The starting design was a nanobody set against a helical face and a neighbouring strand of its target, the mRNA interferase RelE/StbE from Dyadobacter. Nothing was measured at the bench: all structures and effects on binding were a model's predictions.

Target sequence: MKYKVSYAKRALKELSKLPSKAVGQMVKKINSLAENPYQAGVRKLTDTDEIYRARVGNYRILYEINDGELHVIIVAIGDRKDVYSR

Starting nanobody: QWQLVESGGGLVQAGGSLRLSCTASGFTGRIDQMGWYRQTAGNEREWVAFIFSNGNTKYADSVKGRFTISRDNAKNTVYLQMNSLKPEDTAVYYCAALVILGLYPQHWGQGTPVTVSS

In silico complex, binder last:
């Protein structure tokens, strides 16, 4: 395990609303990202910040890498266009 | 320093029950999400159950209907009632918690072994 995981309050609120199967998929992906946050299929969202987006089934994870930590910012349904606007 | 302290593990016959407890010993702050994971030798830790501060619970498919997570916020304690135990439930069970420190960093206990004999 390379990176320590933390969550923003919004990410926890969204995770608490997901079906259990989706929570299991999210946890597996977050653990995988904690081992390698730069794995294939992730998308860096800016040139200057360490902010990334990964897919988990129909969902997206927005996360930040900072000082050996992986901070989960948002957990959202990927087909919702306004999720990241808030 | 504070720590998560698990208890209640042990040896049990298939079909039996165990109740695991985990307490944030020495902690005076606030804990949001608490949960349980388990691990067998040579494998990654597997998520078992979460309980969130809003009371919502989530369970892995492999334990749904057999395990119940609950918490006592006054004691900073989470419980896992494990019923209808199977040999495949044999693992070291780890408590995890997200502590409110501006961010919500994840903290782990040291684990409590559970063995389910056939």

Numbering runs sequentially along each chain, without an antibody scheme. The binder's framework residues Y37 and W47, with F50 of CDR2, covered a helical patch formed by target V23, G24 and V27. Further along CDR2, F52, N54, N56 and K58 gathered around target S16. CDR3 lay against target Y7, K9 and L12, and its Y104 and Q106 paired backbone to backbone with the target strand at Y7 and V5. This design was the first template, meaning the best so far, on which each new design was built and against which it was judged.

## Design 1: F52V

Changing F to V at position 52, in CDR2, put the design far behind in the prediction. The ring had rested on target L15 and S16, and with valine the model found no convincing placement for the binder. Valine is also hydrophobic, but was probably too short to cover this stretch of helix.

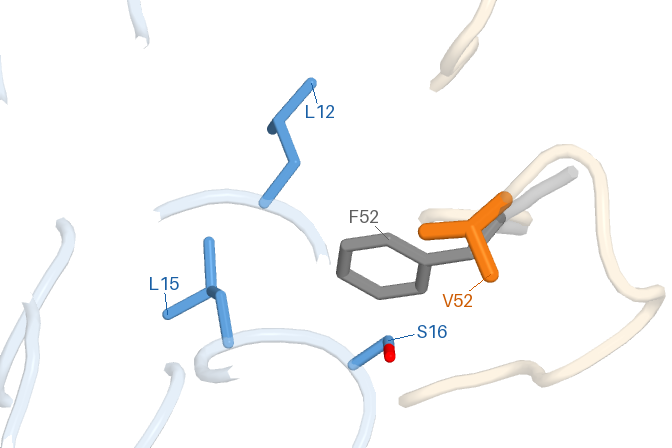
F to V at position 52, laid onto the template's pose, with the old side chain gray, the new one orange and target L12, L15 and S16 blue. In every panel, a dashed line is a polar contact in that particular model; some don't hold up in repeat predictions, and the text doesn't count them.

## Design 2: D32K

With D to K at position 32, in CDR1, the nanobody was predicted to bind worse. Aspartate had touched target L12, whereas the lysine design had no dependable pose. Reversing the charge may have been unfavourable beside a lysine-rich target helix.

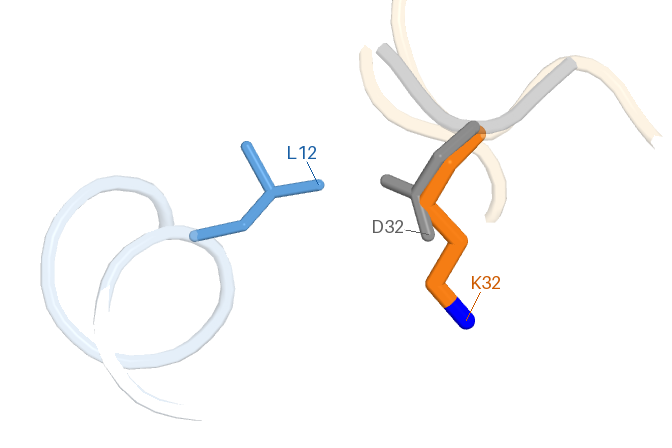
D to K at position 32, beside target L12.

## Design 3: D32W

D to W at position 32 came out far behind in the prediction. The docking became uncertain, so nothing showed whether the ring could take over the contact with target L12. Both replacements added bulk and removed a negative charge, and either could have mattered.

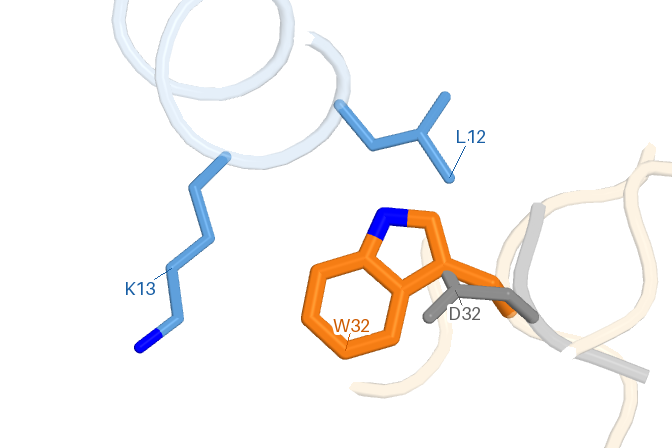
D to W at position 32, with target L12 and K13.

## Design 4: K58T

Predicted binding was far worse after K to T at position 58, in CDR2. Lysine had hydrogen-bonded to the backbone of target S16 and L18 while lying along S16, S20 and V23. Its amine suits the exposed carbonyls at a helix end. With threonine, no reliable pose emerged.

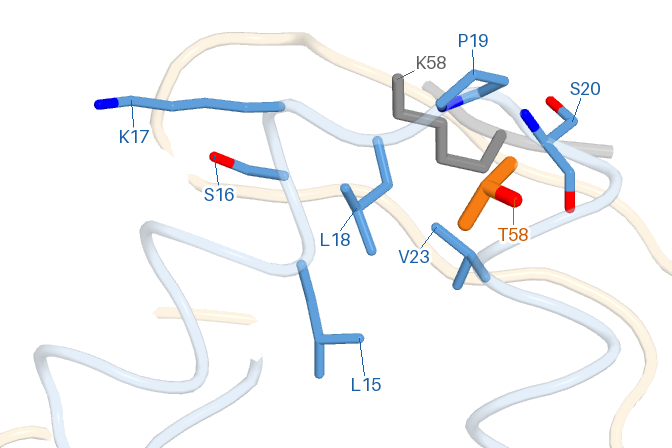
K to T at position 58, with target L15 through S20 and V23.

## Design 5: K58S

K to S at position 58 came out about level in the prediction and was not kept. Serine lost lysine's hydrogen bonds but still lay against target S20 and V23. Those bonds therefore seemed dispensable, and threonine's difficulty may have been its extra methyl group, which branches the side chain next to the backbone.

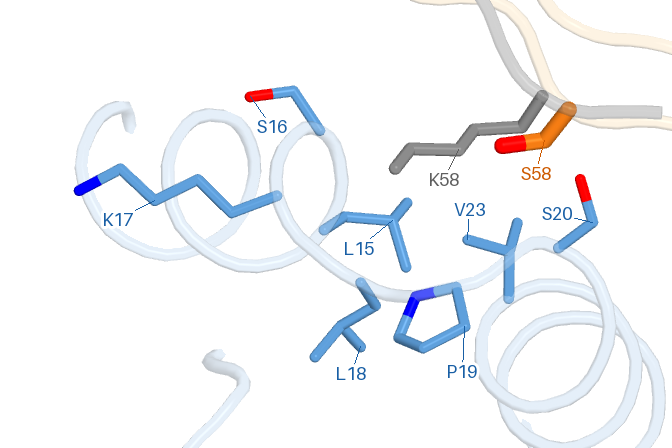
K to S at position 58, with target L15 through S20 and V23.

## Design 6: F52S

The design carrying F to S at position 52 was predicted to bind far worse. Without the ring against target L15 and S16, the model could not place the binder with confidence. Serine, like valine, probably left too much of that surface uncovered.

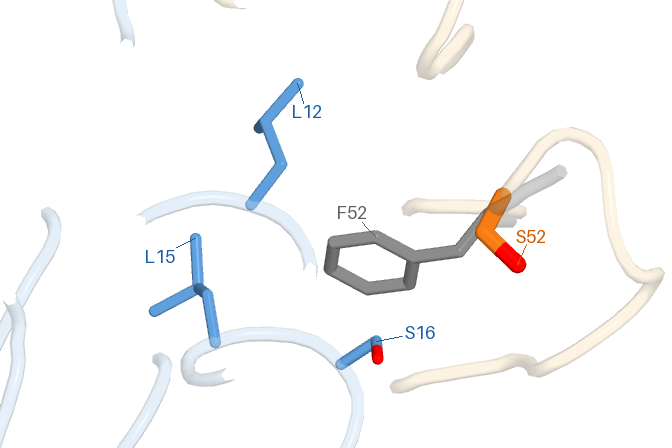
F to S at position 52, laid onto the template's pose near target L12, L15 and S16.

## Design 7: K58V

K to V at position 58 fell far behind in the prediction. No trustworthy arrangement replaced lysine's contacts around target S16 and S20. Valine shares threonine's branched shape, strengthening the inference that branching mattered more here than losing the charge.

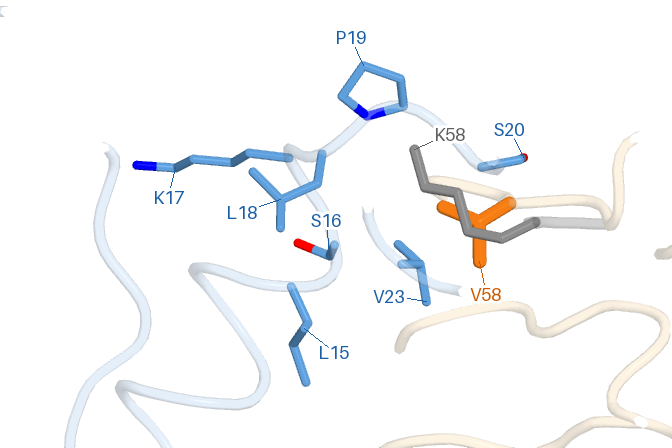
K to V at position 58, with target L15 through S20 and V23.

## Design 8: Q106S

Changing Q to S at position 106, in CDR3, left predicted binding about the same, and the template stood. The hydrogen bond with target V5 survived, as suits a bond made between backbones. Binder D32 lost its contact with target L12 at no evident cost.

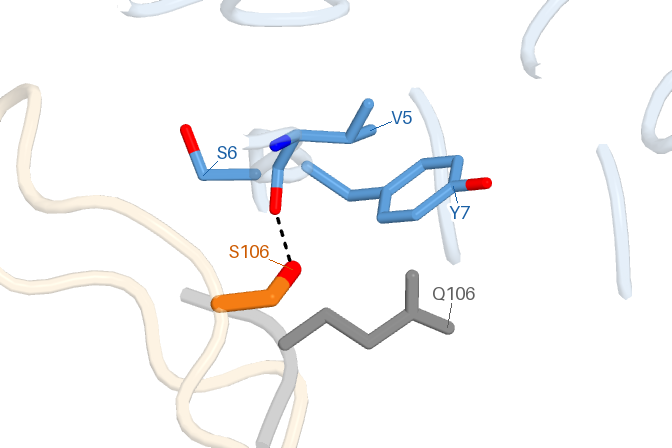
Q to S at position 106, alongside target V5, S6 and Y7.

## Design 9: L103S

L to S at position 103, in CDR3, came out far ahead in the prediction and became the template. Leucine had leaned on target H71, while serine made no lasting target contact, and binder D32 again left target L12. These losses did not explain the gain. A small polar residue may have suited an exposed position or let the loop settle more easily.

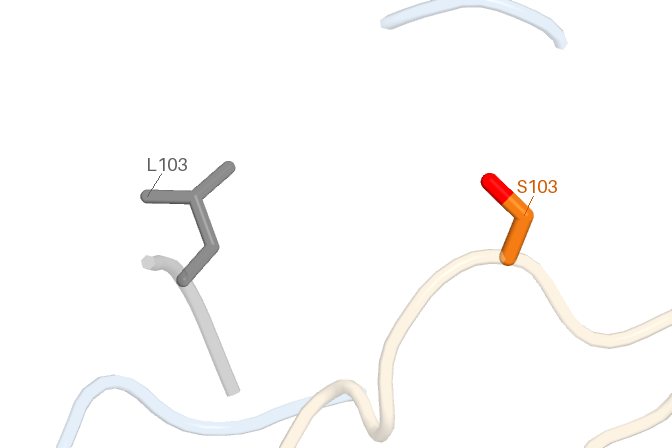
L to S at position 103, with the old binder laid onto the new pose.

## Design 10: F52V

On the template now carrying S103, F to V at position 52 was again predicted to bind far worse. The ring had here reached target L12 as well as L15 and S16, and valine left the pose uncertain. The CDR3 change evidently could not make up for its removal.

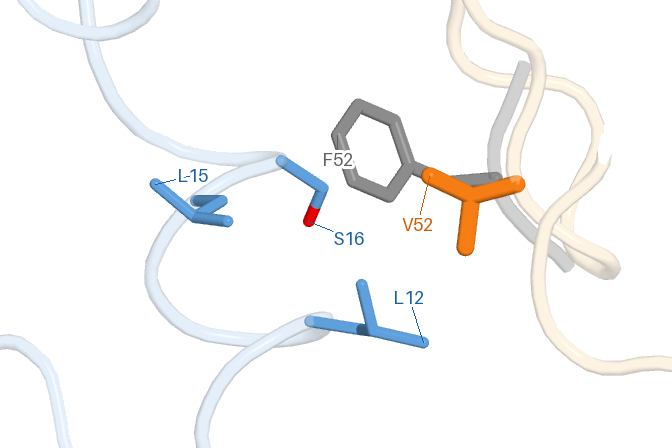
F to V at position 52, laid onto the template's pose by target L12, L15 and S16.

## Design 11: F52L

F to L at position 52 also finished far behind in the prediction. Leucine was closer in size to the ring that had covered target L12, L15 and S16, yet gave no credible pose. The site appeared to need a broad, flat face, beyond hydrophobicity alone.

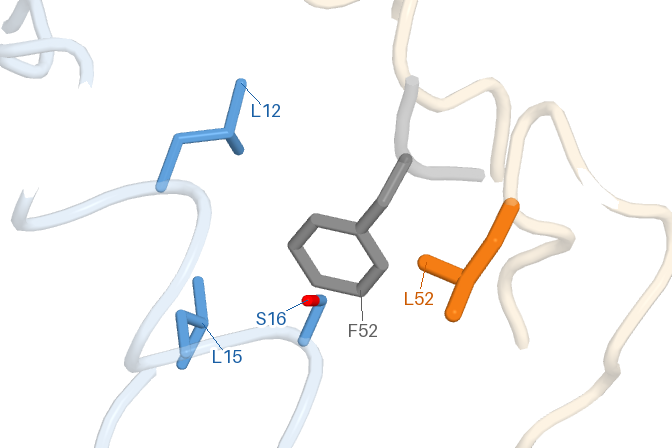
F to L at position 52, with target L12, L15 and S16.

## Design 12: Q106W

The prediction hardly moved with Q to W at position 106, and the change was not kept. In this template neither residue held a consistent target contact. Binder V99 and L101 gained backbone hydrogen bonds with target Y7, showing that extra bonds need not improve a prediction.

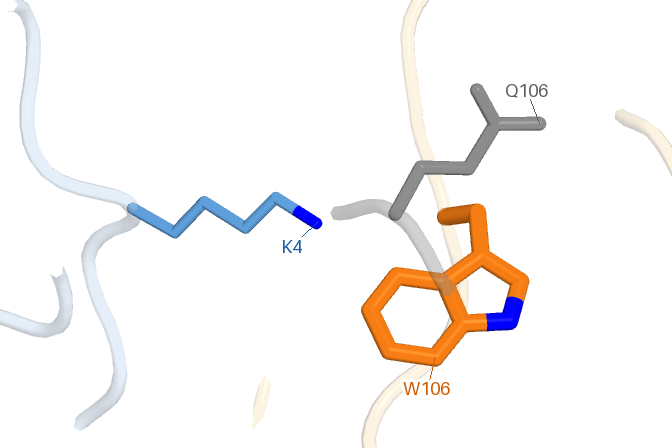
Q to W at position 106, near target K4.

## Design 13: Q106S

Q to S at position 106 roughly tied with the template in the prediction, so glutamine stayed. Serine just grazed target K4, where glutamine had made no regular contact. Tolerance of both small and large residues suggested that this side chain contributed little.

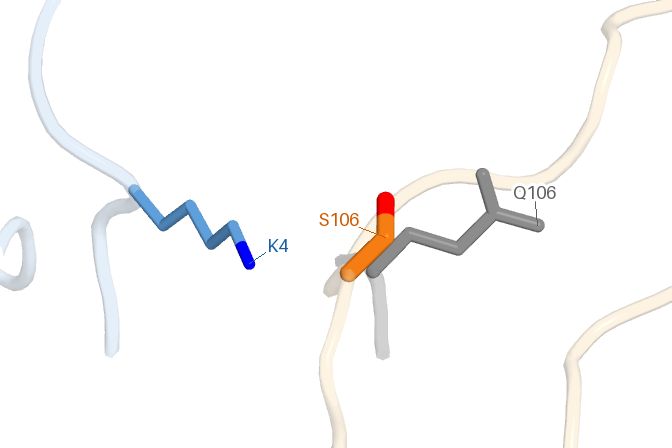
Q to S at position 106, near target K4.

## Design 14: H107R

After H to R at position 107, in CDR3, the design was predicted to bind worse. Neither residue stayed in touch with the target, so the contacts offered no explanation. Added positive charge near a basic target was one possibility.

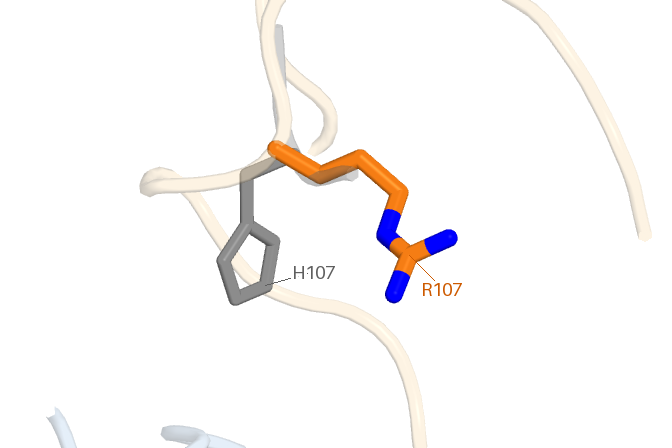
H to R at position 107, with the old binder laid onto the new pose.

## Design 15: V99D

V to D at position 99, in CDR3, came out behind in the prediction. Valine had brushed target Y7, K9 and L12, and aspartate kept none of this. Binder Q33 and F52 also lost contact with target L12, while D32 regained it. A charge beside this largely nonpolar patch may have shifted the surrounding loops.

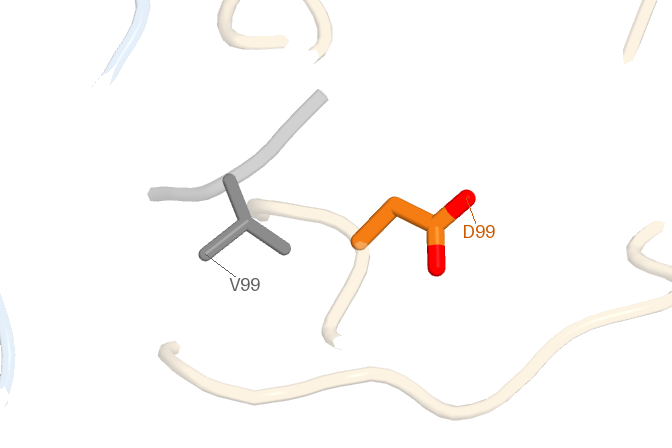
V to D at position 99, with the old binder laid onto the new pose.

## Design 16: K58V

Repeated with S103 in place, K to V at position 58 was predicted to bind far worse. Lysine had still bonded to the backbone of target S16 and L18, and valine again yielded no secure docking. The apparent intolerance of branching held on both templates.

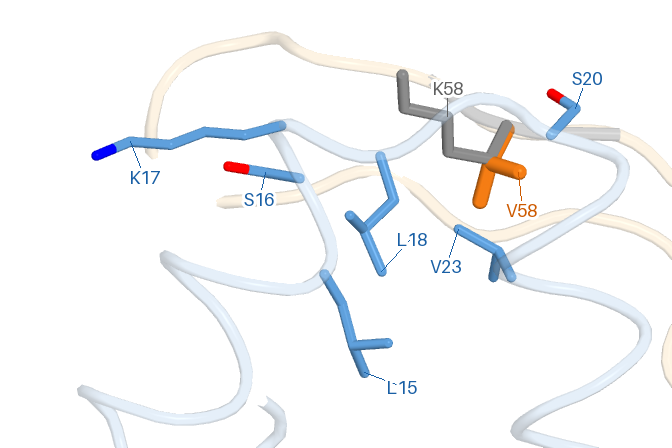
K to V at position 58, laid onto the template's pose near target S16, L18, S20 and V23.

## Design 17: L98V

With L to V at position 98, in CDR3, the design was predicted to bind better and became the template, retaining S103. Valine sat against target Y7 and L12 just as leucine had, so the contacts alone did not explain the gain. A shorter, less flexible side chain may have fitted that patch more comfortably.

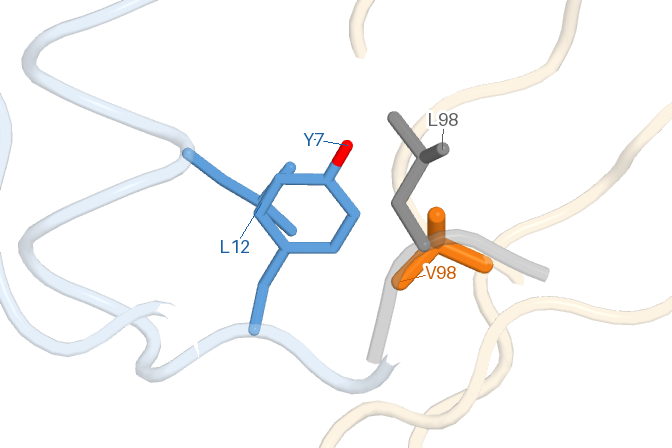
L to V at position 98, with target Y7 and L12.

## Design 18: S103Q

S to Q at position 103 landed behind in the prediction, and serine stayed. Serine had lightly touched target S6, while glutamine skimmed both S6 and E69. Since leucine and glutamine each trailed serine, small size seemed to matter beyond polarity.

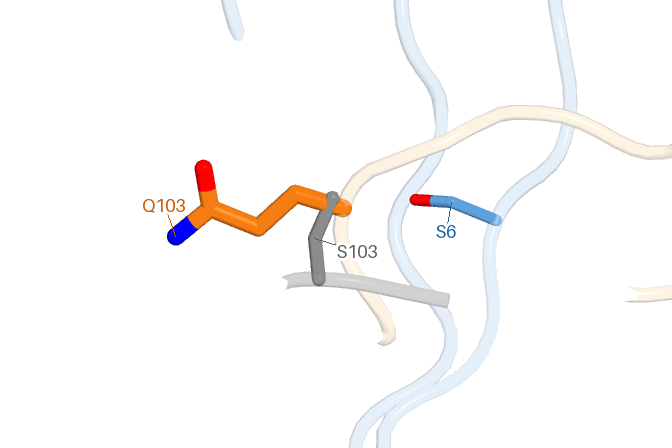
S to Q at position 103, beside target S6.

## The resulting nanobody

The best overall was design 17, combining L to S at position 103 with L to V at position 98. It was predicted to bind far better than the start, with a confidently modelled interface.

Final sequence: QWQLVESGGGLVQAGGSLRLSCTASGFTGRIDQMGWYRQTAGNEREWVAFIFSNGNTKYADSVKGRFTISRDNAKNTVYLQMNSLKPEDTAVYYCAAVVILGSYPQHWGQGTPVTVSS

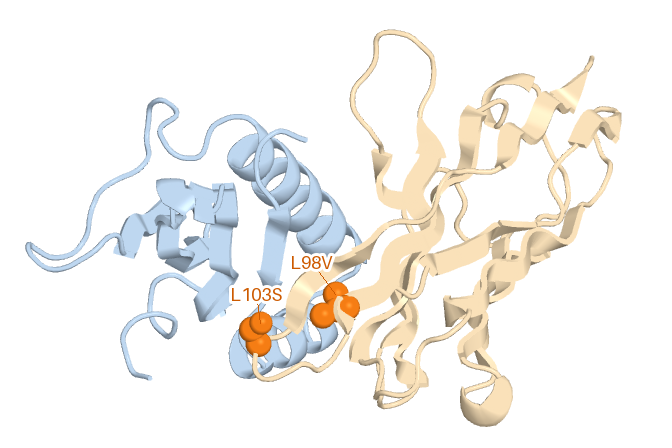
The final complex, with the target pale blue, the binder pale orange and the changed side chains V98 and S103 as orange spheres.

The predictions favoured aromatic cover for the target's helical face. Binder F52 lay on target L15 and S16, and valine, leucine and serine were all poor substitutes. Binder Y37, W47 and F50 covered the patch around target V23 and V27, although they were never varied. At binder position 58, lysine or serine served, while the branched threonine and valine did not.

In CDR3, the predictions favoured a compact hydrophobic residue at 98 against target Y7 and L12, and a small one at 103. Binder Y104 and Q106 held the target strand through their backbones, leaving latitude in the side chain at 106. The other changes to avoid in the binder were lysine or tryptophan at 32, aspartate at 99 and arginine at 107.